# An antibody Fv against a streptococcal DUF4440 protein

The binder covers a surface made of a short loop, the strands on either side of it, and a neighbouring strand that follows a helix. This patch belongs to a DUF4440 domain-containing protein from Streptococcus, and it mixes amides, charged groups, valines and exposed backbone. All structures here are computed, and every statement about binding rests on calculation rather than experiment.

Target: MVEVVQKLSEKILAAIQTGNLQTVDSLISNNAVFVHMGVCLDKKGEFEAIEKGLIAVQKIDIAEEKTILSGATTIILRKLQLTAVVQGNEVTNPFVVAETYTKDNAGNWLLMSTTYTRIAIDYDDYHIS

Starting Fv: VH: QVQLVQSGAEVKKPGSSVKVSCKASGGTSSNYLYHWVRQAPGQGLEYLGYIATRNGYTNYNEKFKGRVTITADKSTSTAYMELSSLRSEDTAVYYCARRRIGSEKESRLYWGQGTMVTVSS VL: DVVMTQSPLSLPVTLGQPASISCRSSQSLVDDGGDTYLYWFQQRPGQSPRRLIYKVSNRDSGVPDRFSGSGSGTDFTLKISRVEAEDVGVYYCMQSVQMPRTFGQGTKLEIK

This is the structural model for those sequences.
């Protein structure tokens, strides 16, 4: 059960790194919200930002992962380094990323939110658990 | 050892197009950043744009928007720059440069030998 | 566009002596994350450009340690501690904080 949501998340992360979220469109709620260090986007805005290369994600290096299941809600927390190209500059930033999945009436899990919070302390000193 | 080999010199008429190739002979990553820069005779350097090969994202100097197209073919390790509606002021040496993305420290930038494009009426 | 202004534009130097090139930008080259996007390139006569320094002060692989970069905000310097004959060429600063990337006019270094 947790493994199903973890596999969905892996597909979404792979799609982000290709710059094309169309292959995972059915895995993401139409009401989904995306928060990038205080900037809020809806599903359409997130797809546009990634597909137009405003956030050209190149690599996601996951150091820690924690999955929390509670009824029809699953939260995946990750400590990761995200490498992106912004205006031709390669930038790597440390994040805690929280993904929230909810189960619909048909029993399908959908991504409902993703929140990127920059890690302000030394990366090696920060731990989720 | 990485080498970038560009296509040969070209003489073009105003209003036509040119497509310059840049073939890499080294490296095994699929994640590169290719830059295109030009230098008119006796002048400094002018940036055209880039392509990130992992996802095909491009960004162009607004001065050339609508006239420049940068592409890449990962299977042949080749990047291309096409400039359309050529004018005499587009006469320049065109350079490609490549670096690998995703290393812990910024990787070395490799340059092609340059391609002279002459636009002459 | 961000304007990059180099001085001097012509730099005759005696072999073995230091050389210093100034670069000034029309606006800050520091992004929201605190990185400074200032680069130095060398172009030897008849050759392609070569990157020497990335992000103000970091030498590219294979660049001799006699080359050093410094500066902050809008004011930057490339230094060559002891000029060698192979250092003849044109030196460009470049910014990448804002598209399009823009270069300085170039500084032609010559041996007296």

Numbering is sequential along each chain and follows no antibody scheme. Binder residues are marked heavy or light; all others belong to the target. Each candidate is made from the running best, initially the starting Fv, and its substitutions carry forward only if predicted binding improves.

## Around target Gln58, Asn89 and Glu90

The first candidate, heavy A52S, changes a CDR-H2 alanine that has no steady target contact. Relative to the running best, predicted binding deteriorates sharply. The complex cannot be modelled reliably, so no contacts explain the loss, though a hydroxyl may be costly in nonpolar surroundings.

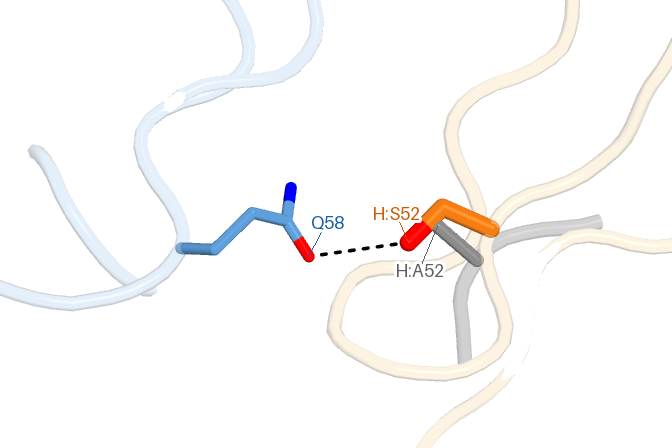
Heavy A52S near target Gln58, with the old side chain gray, the new one orange and the target blue, as in all close-ups. In every panel, a dashed line is a polar contact in that particular model; the discussion ignores those that don't recur across predictions.

Heavy R54N and heavy R99N replace two arginines: the first, in CDR-H2, hydrogen bonds to the Gln58 backbone, and the second, in CDR-H3, forms a salt bridge with Glu90. Computed binding goes down steeply, and no dependable arrangement emerges. Asparagine lacks arginine's reach and charge, but either substitution could be responsible.

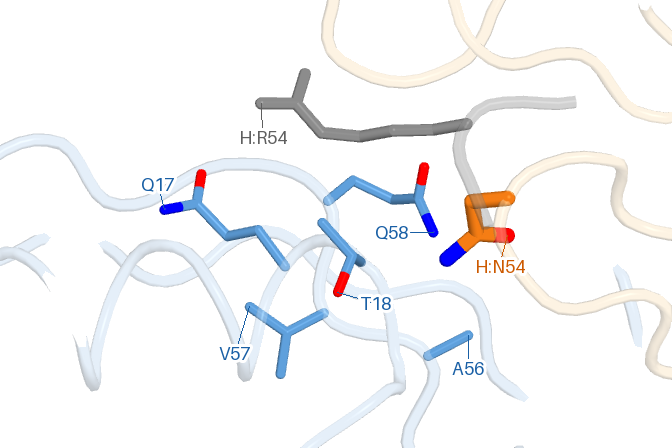
Heavy R54N with target Gln17, Thr18, Ala56, Val57 and Gln58.

Heavy S103L alters a CDR-H3 serine that grazes Glu90, while light Y37L replaces a CDR-L1 tyrosine resting against Asn89. According to the prediction, the pair makes the binder worse at holding the target. Its placement becomes uncertain. A flat ring may suit the Asn89 amide better than a branched leucine does, although the heavy substitution could also contribute.

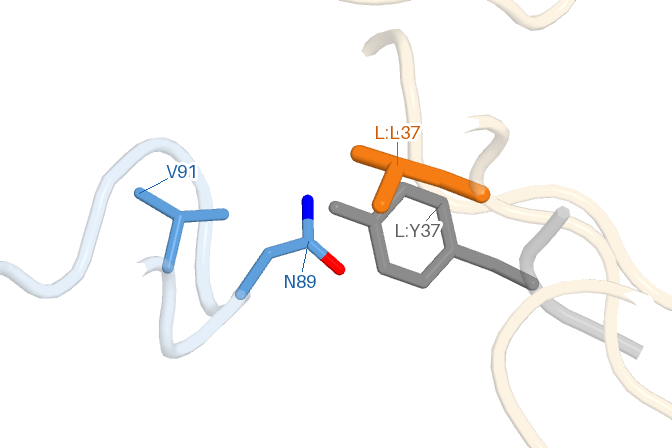
Light Y37L beside target Asn89 and Val91.

Heavy I101W enlarges a CDR-H3 isoleucine nestled among Gln58, Val85 and Glu90. Judged against the running best, it confers greatly diminished predicted binding. The model finds no convincing fit, plausibly because the rigid indole is too large for the space.

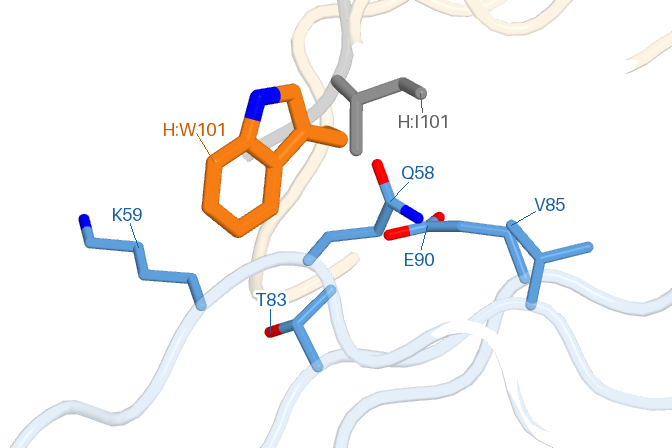
Heavy I101W among target Gln58, Lys59, Thr83, Val85 and Glu90.

Heavy R54L removes the arginine bonded to the Gln58 backbone, and heavy G102W replaces a CDR-H3 glycine whose backbone hydrogen bonds to Lys59 and Glu90. Together they leave the modelled hold on the target looser. The new contacts cannot be assigned with confidence. Leucine has no side-chain donor, and tryptophan may obstruct a close backbone approach, but the two effects are not separated.

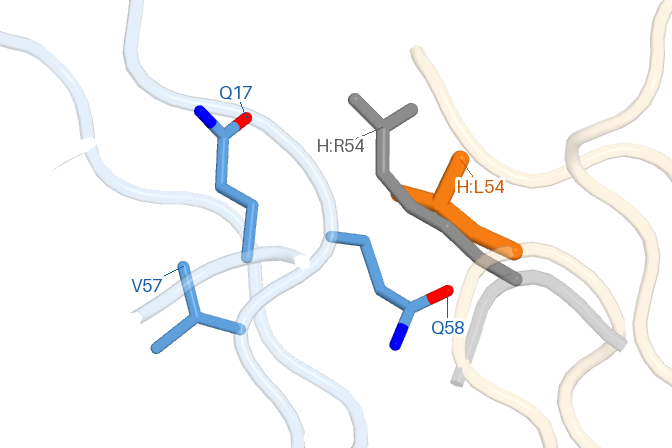
Heavy R54L near target Gln17, Val57 and Gln58.

## The light chain at the target loop

Light D32N neutralizes a CDR-L1 aspartate with no lasting target contact, and light Y37H exchanges the ring lying against Asn89. Relative to the running best, predicted binding improves, and both substitutions carry forward. Light Asn32 now meets Met37, while light His37 stays against Asn89. Elsewhere, light Lys55 gains a hydrogen bond to the Glu90 backbone, and the backbone of light Met99 loses one to Gln87. A neutral amide may sit more easily beside methionine, and a smaller ring may let the chain settle differently; neither earns the credit alone.

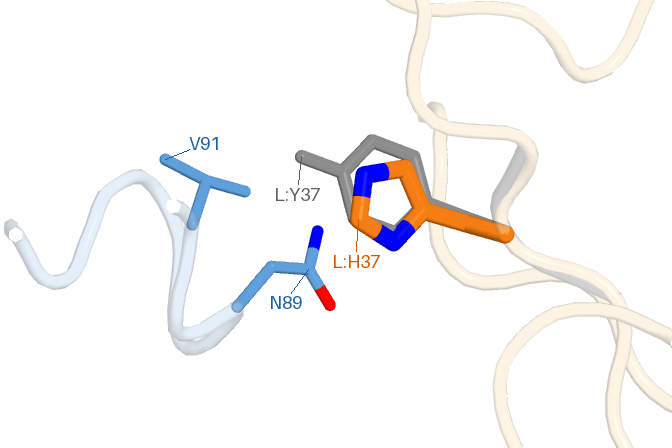
Light Y37H beside target Asn89 and Val91, with the old binder laid onto the new pose.

Heavy N55S shortens a CDR-H2 asparagine that hydrogen bonds to the Glu51 backbone, and light H37F changes the ring on Asn89 again. Computed binding goes down. Heavy Ser55 only brushes Glu51 and Gly53, light Phe37 touches both Asn89 and Val91, and light Arg101 gains a bond to the Gln87 backbone. Serine is probably too short to keep the bond to Glu51.

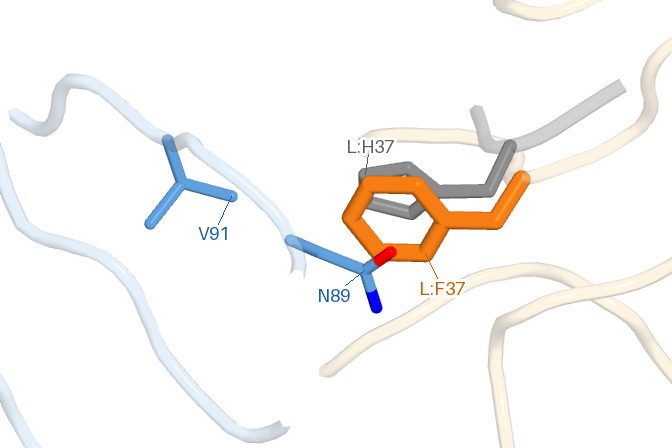
Light H37F, made alongside heavy N55S, with target Asn89 and Val91.

Light H37F is then made alone, replacing the histidine against Asn89. According to the prediction, the binder is about as good at holding the target as before, so histidine stays. Phenylalanine again reaches Val91, without evident benefit. This position appears to accept either ring, which points to heavy N55S as the likely cause of the preceding loss.

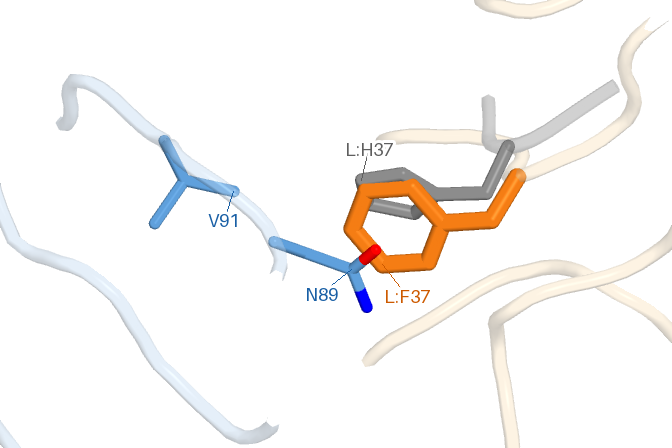
Light H37F alone, with target Asn89 and Val91.

Light R101H replaces a CDR-L3 arginine that hydrogen bonds to Asn89 and the Gly88 backbone. Judged against the running best, it confers essentially no change in predicted binding and is not kept. Light His101 bonds to the Gln87 backbone and lies against Gly88. Heavy Tyr50, heavy Arg54 and heavy Arg99 gain interactions with Val85, Gln58 and Glu90 respectively, while heavy Leu33 loses Gly88 and heavy Ile101 loses Val85. The gains and losses seem to cancel.

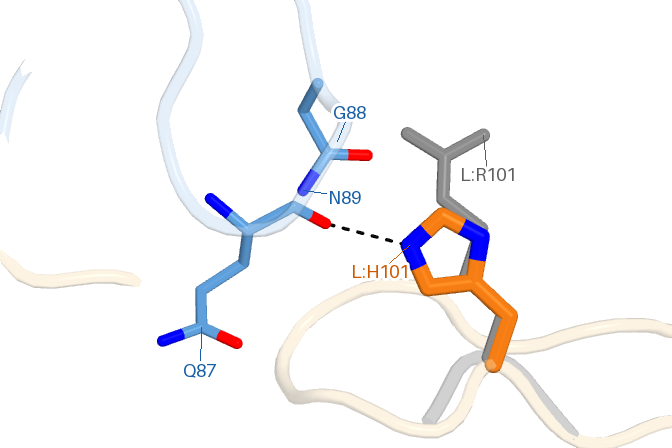
Light R101H at target Gln87, Gly88 and Asn89, with the old binder laid onto the new pose.

## From target Val85 to Val91

Heavy A52L enlarges the alanine that lacks a steady partner, and light V97L extends a CDR-L3 valine that skims Gln87. The pair leaves the predicted hold tighter and becomes the running best. Heavy Leu52 now presses against Val85, whereas light Leu97 makes only glancing contact with Gln87 and Asn89. The new hydrophobic contact is a plausible explanation, consistent with the poor showing of serine there, but neither leucine is tested alone.

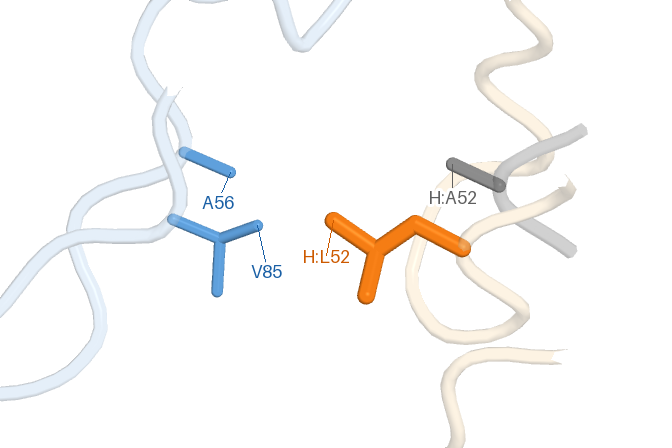
Heavy A52L with target Ala56 and Val85.

Light D31I replaces a CDR-L1 aspartate in faint contact with Val91. Relative to the running best, modelled binding deteriorates severely. The isoleucine finds no stable partner on the target. So small a lost contact hardly explains the result; the aspartate may help shape its own loop.

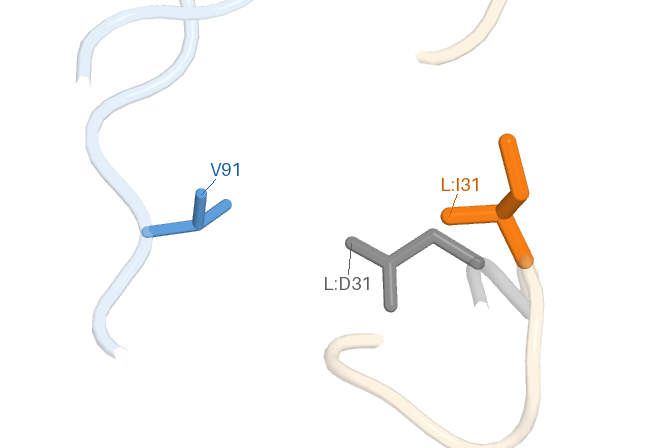
Light D31I near target Val91.

Light R101N puts a small amide in place of the arginine bonded to Asn89 and the Gly88 backbone. Predicted binding goes up, and the substitution joins the running best. Light Asn101 hydrogen bonds to Gln87 instead. A compact neutral group may fit this loop with less crowding and a lower desolvation cost. Since histidine brought no gain in an earlier background, removing the charge is probably not the whole explanation.

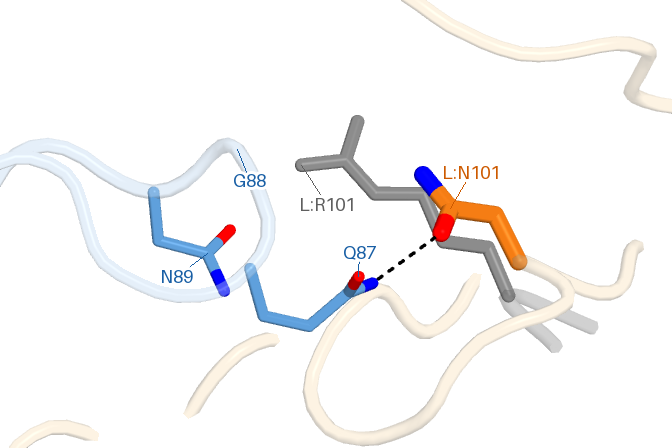
Light R101N at target Gln87, Gly88 and Asn89.

## CDR-H2 and the light chain's rim

Heavy Y50F removes the hydroxyl from a CDR-H2 tyrosine that covers Gln87 and Gly88 and hydrogen bonds to the Gly88 backbone. With it comes light G33R, at a CDR-L1 glycine whose backbone bonds to Arg118. According to the prediction, the binder becomes much worse at holding the target. Heavy Phe50 keeps the packing but loses the hydrogen bond, and light Arg33 bonds to Asn93 in place of Arg118. Either lost bond could matter, as could bringing a positive charge near Arg118.

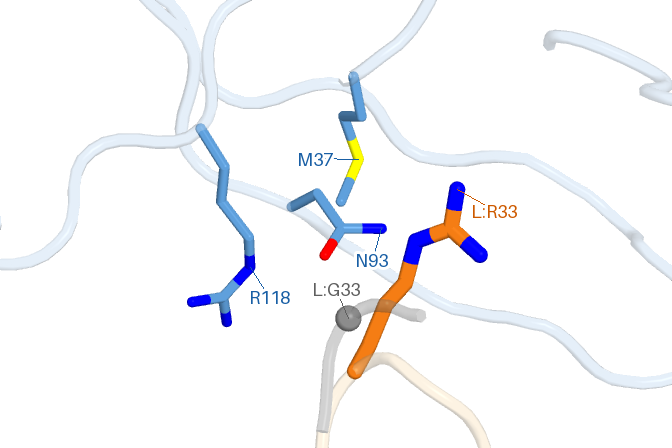
Light G33R with target Met37, Asn93 and Arg118.

Heavy Y57L replaces a CDR-H2 ring lying across Lys52 and Gly53, and light K55H replaces the CDR-L2 lysine bonded to the Glu90 backbone. Judged against the running best, they confer far weaker computed binding. Heavy Leu57 retains only Gly53, and light His55 has no persistent contact. Both replacements seem to lack the necessary reach, though their shares of the loss are unknown.

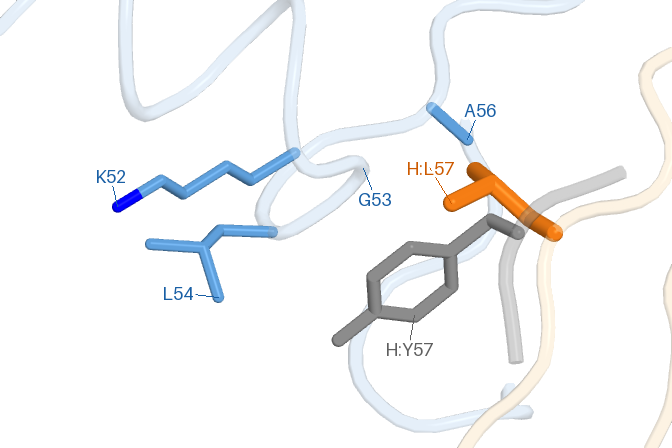
Heavy Y57L beside target Lys52, Gly53, Leu54 and Ala56.

## CDR-H3 and the strand bearing target Glu90

Heavy R99N removes the arginine paired with Glu90, while light D31W replaces the aspartate that grazes Val91. They leave the predicted hold much looser. Heavy Asn99 makes no steady contact, and light Trp31 lies against Val86 and Val91. Heavy Leu33 and heavy Arg54 gain packing against Val85 and Gln58 respectively, but light Gly33 loses its bond to Arg118. Given the earlier result with light D31I, a disturbed CDR-L1 is a reasonable suspect, alongside the missing salt bridge.

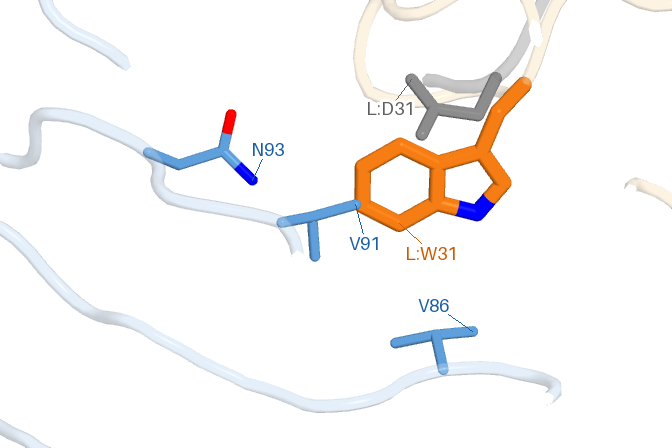
Light D31W with target Val86, Val91 and Asn93.

Heavy I101E introduces a carboxylate where isoleucine touches Gln58, Val85 and Glu90. Relative to the running best, predicted binding deteriorates markedly, and no trustworthy complex results. A negative charge is probably unwelcome between a valine and another glutamate. Together with the tryptophan result, this suggests a site sensitive to both size and polarity.

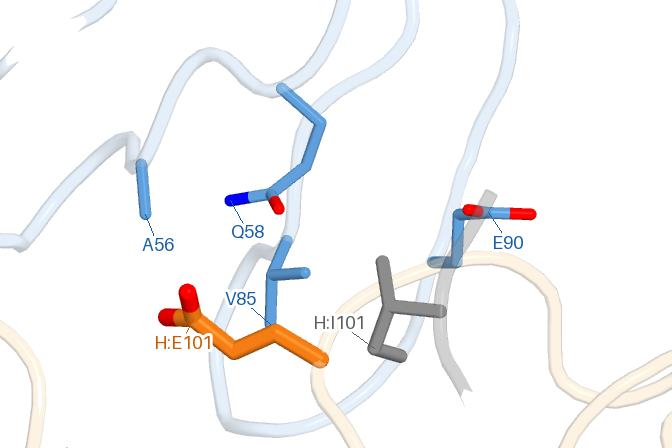
Heavy I101E among target Ala56, Gln58, Val85 and Glu90.

Heavy R99T replaces the arginine salt-bridged to Glu90, and heavy S103Y enlarges the serine that brushes the same glutamate. Computed binding stays about where it was, and the pair is not adopted. Heavy Thr99 has no steady partner, and heavy Tyr103 still only skims Glu90. The salt bridge may therefore be dispensable, unless tyrosine compensates in a way the contacts do not show.

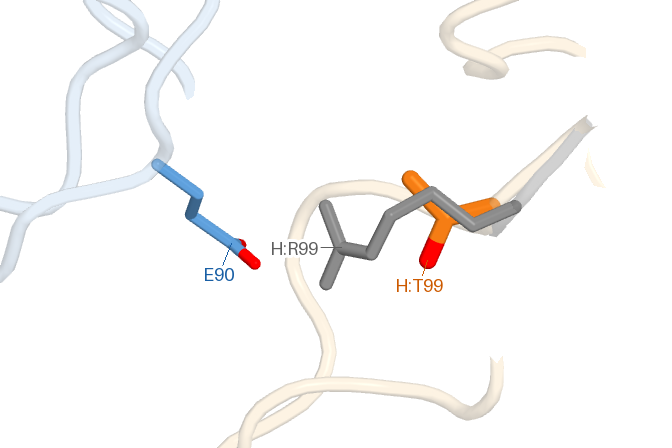
Heavy R99T near target Glu90.

## The interface as a whole

The best design carries heavy A52L together with light D32N, Y37H, V97L and R101N. It is predicted to bind far better than the starting Fv, with moderate confidence in the modelled interface.

Final Fv: VH: QVQLVQSGAEVKKPGSSVKVSCKASGGTSSNYLYHWVRQAPGQGLEYLGYILTRNGYTNYNEKFKGRVTITADKSTSTAYMELSSLRSEDTAVYYCARRRIGSEKESRLYWGQGTMVTVSS VL: DVVMTQSPLSLPVTLGQPASISCRSSQSLVDNGGDTHLYWFQQRPGQSPRRLIYKVSNRDSGVPDRFSGSGSGTDFTLKISRVEAEDVGVYYCMQSLQMPNTFGQGTKLEIK

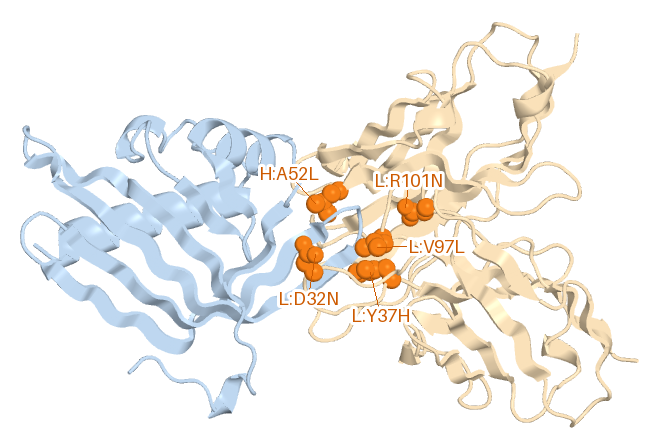
The final complex, with the target pale blue, the binder pale orange and the side chains that differ from the start as orange spheres.

The predictions favor a binder that surrounds target Gln87, Gly88 and Asn89 with rings and small polar groups. Heavy Tyr50 and light His37 supply the rings, with phenylalanine about as good at the latter position. Heavy Asn59, light Ser96 and light Asn101 supply hydrogen bonds, and at light 101 asparagine is preferred to arginine. Beside target Val85, medium-sized aliphatic side chains are favored, as in heavy Leu52 and heavy Ile101.

Around this centre, the predictions favor keeping light Asp31 and probably heavy Asn55. The case for heavy Tyr50, heavy Arg54, heavy Tyr57, light Lys55 and the glycines at heavy 102 and light 33 rests on paired substitutions, so it is less certain. The clearest things to avoid are serine at heavy 52, great bulk or negative charge at heavy 101, and a hydrophobic residue at light 31. Extra contacts alone do not ensure better predicted binding, and a conspicuous salt bridge may matter less than a residue that scarcely meets the target.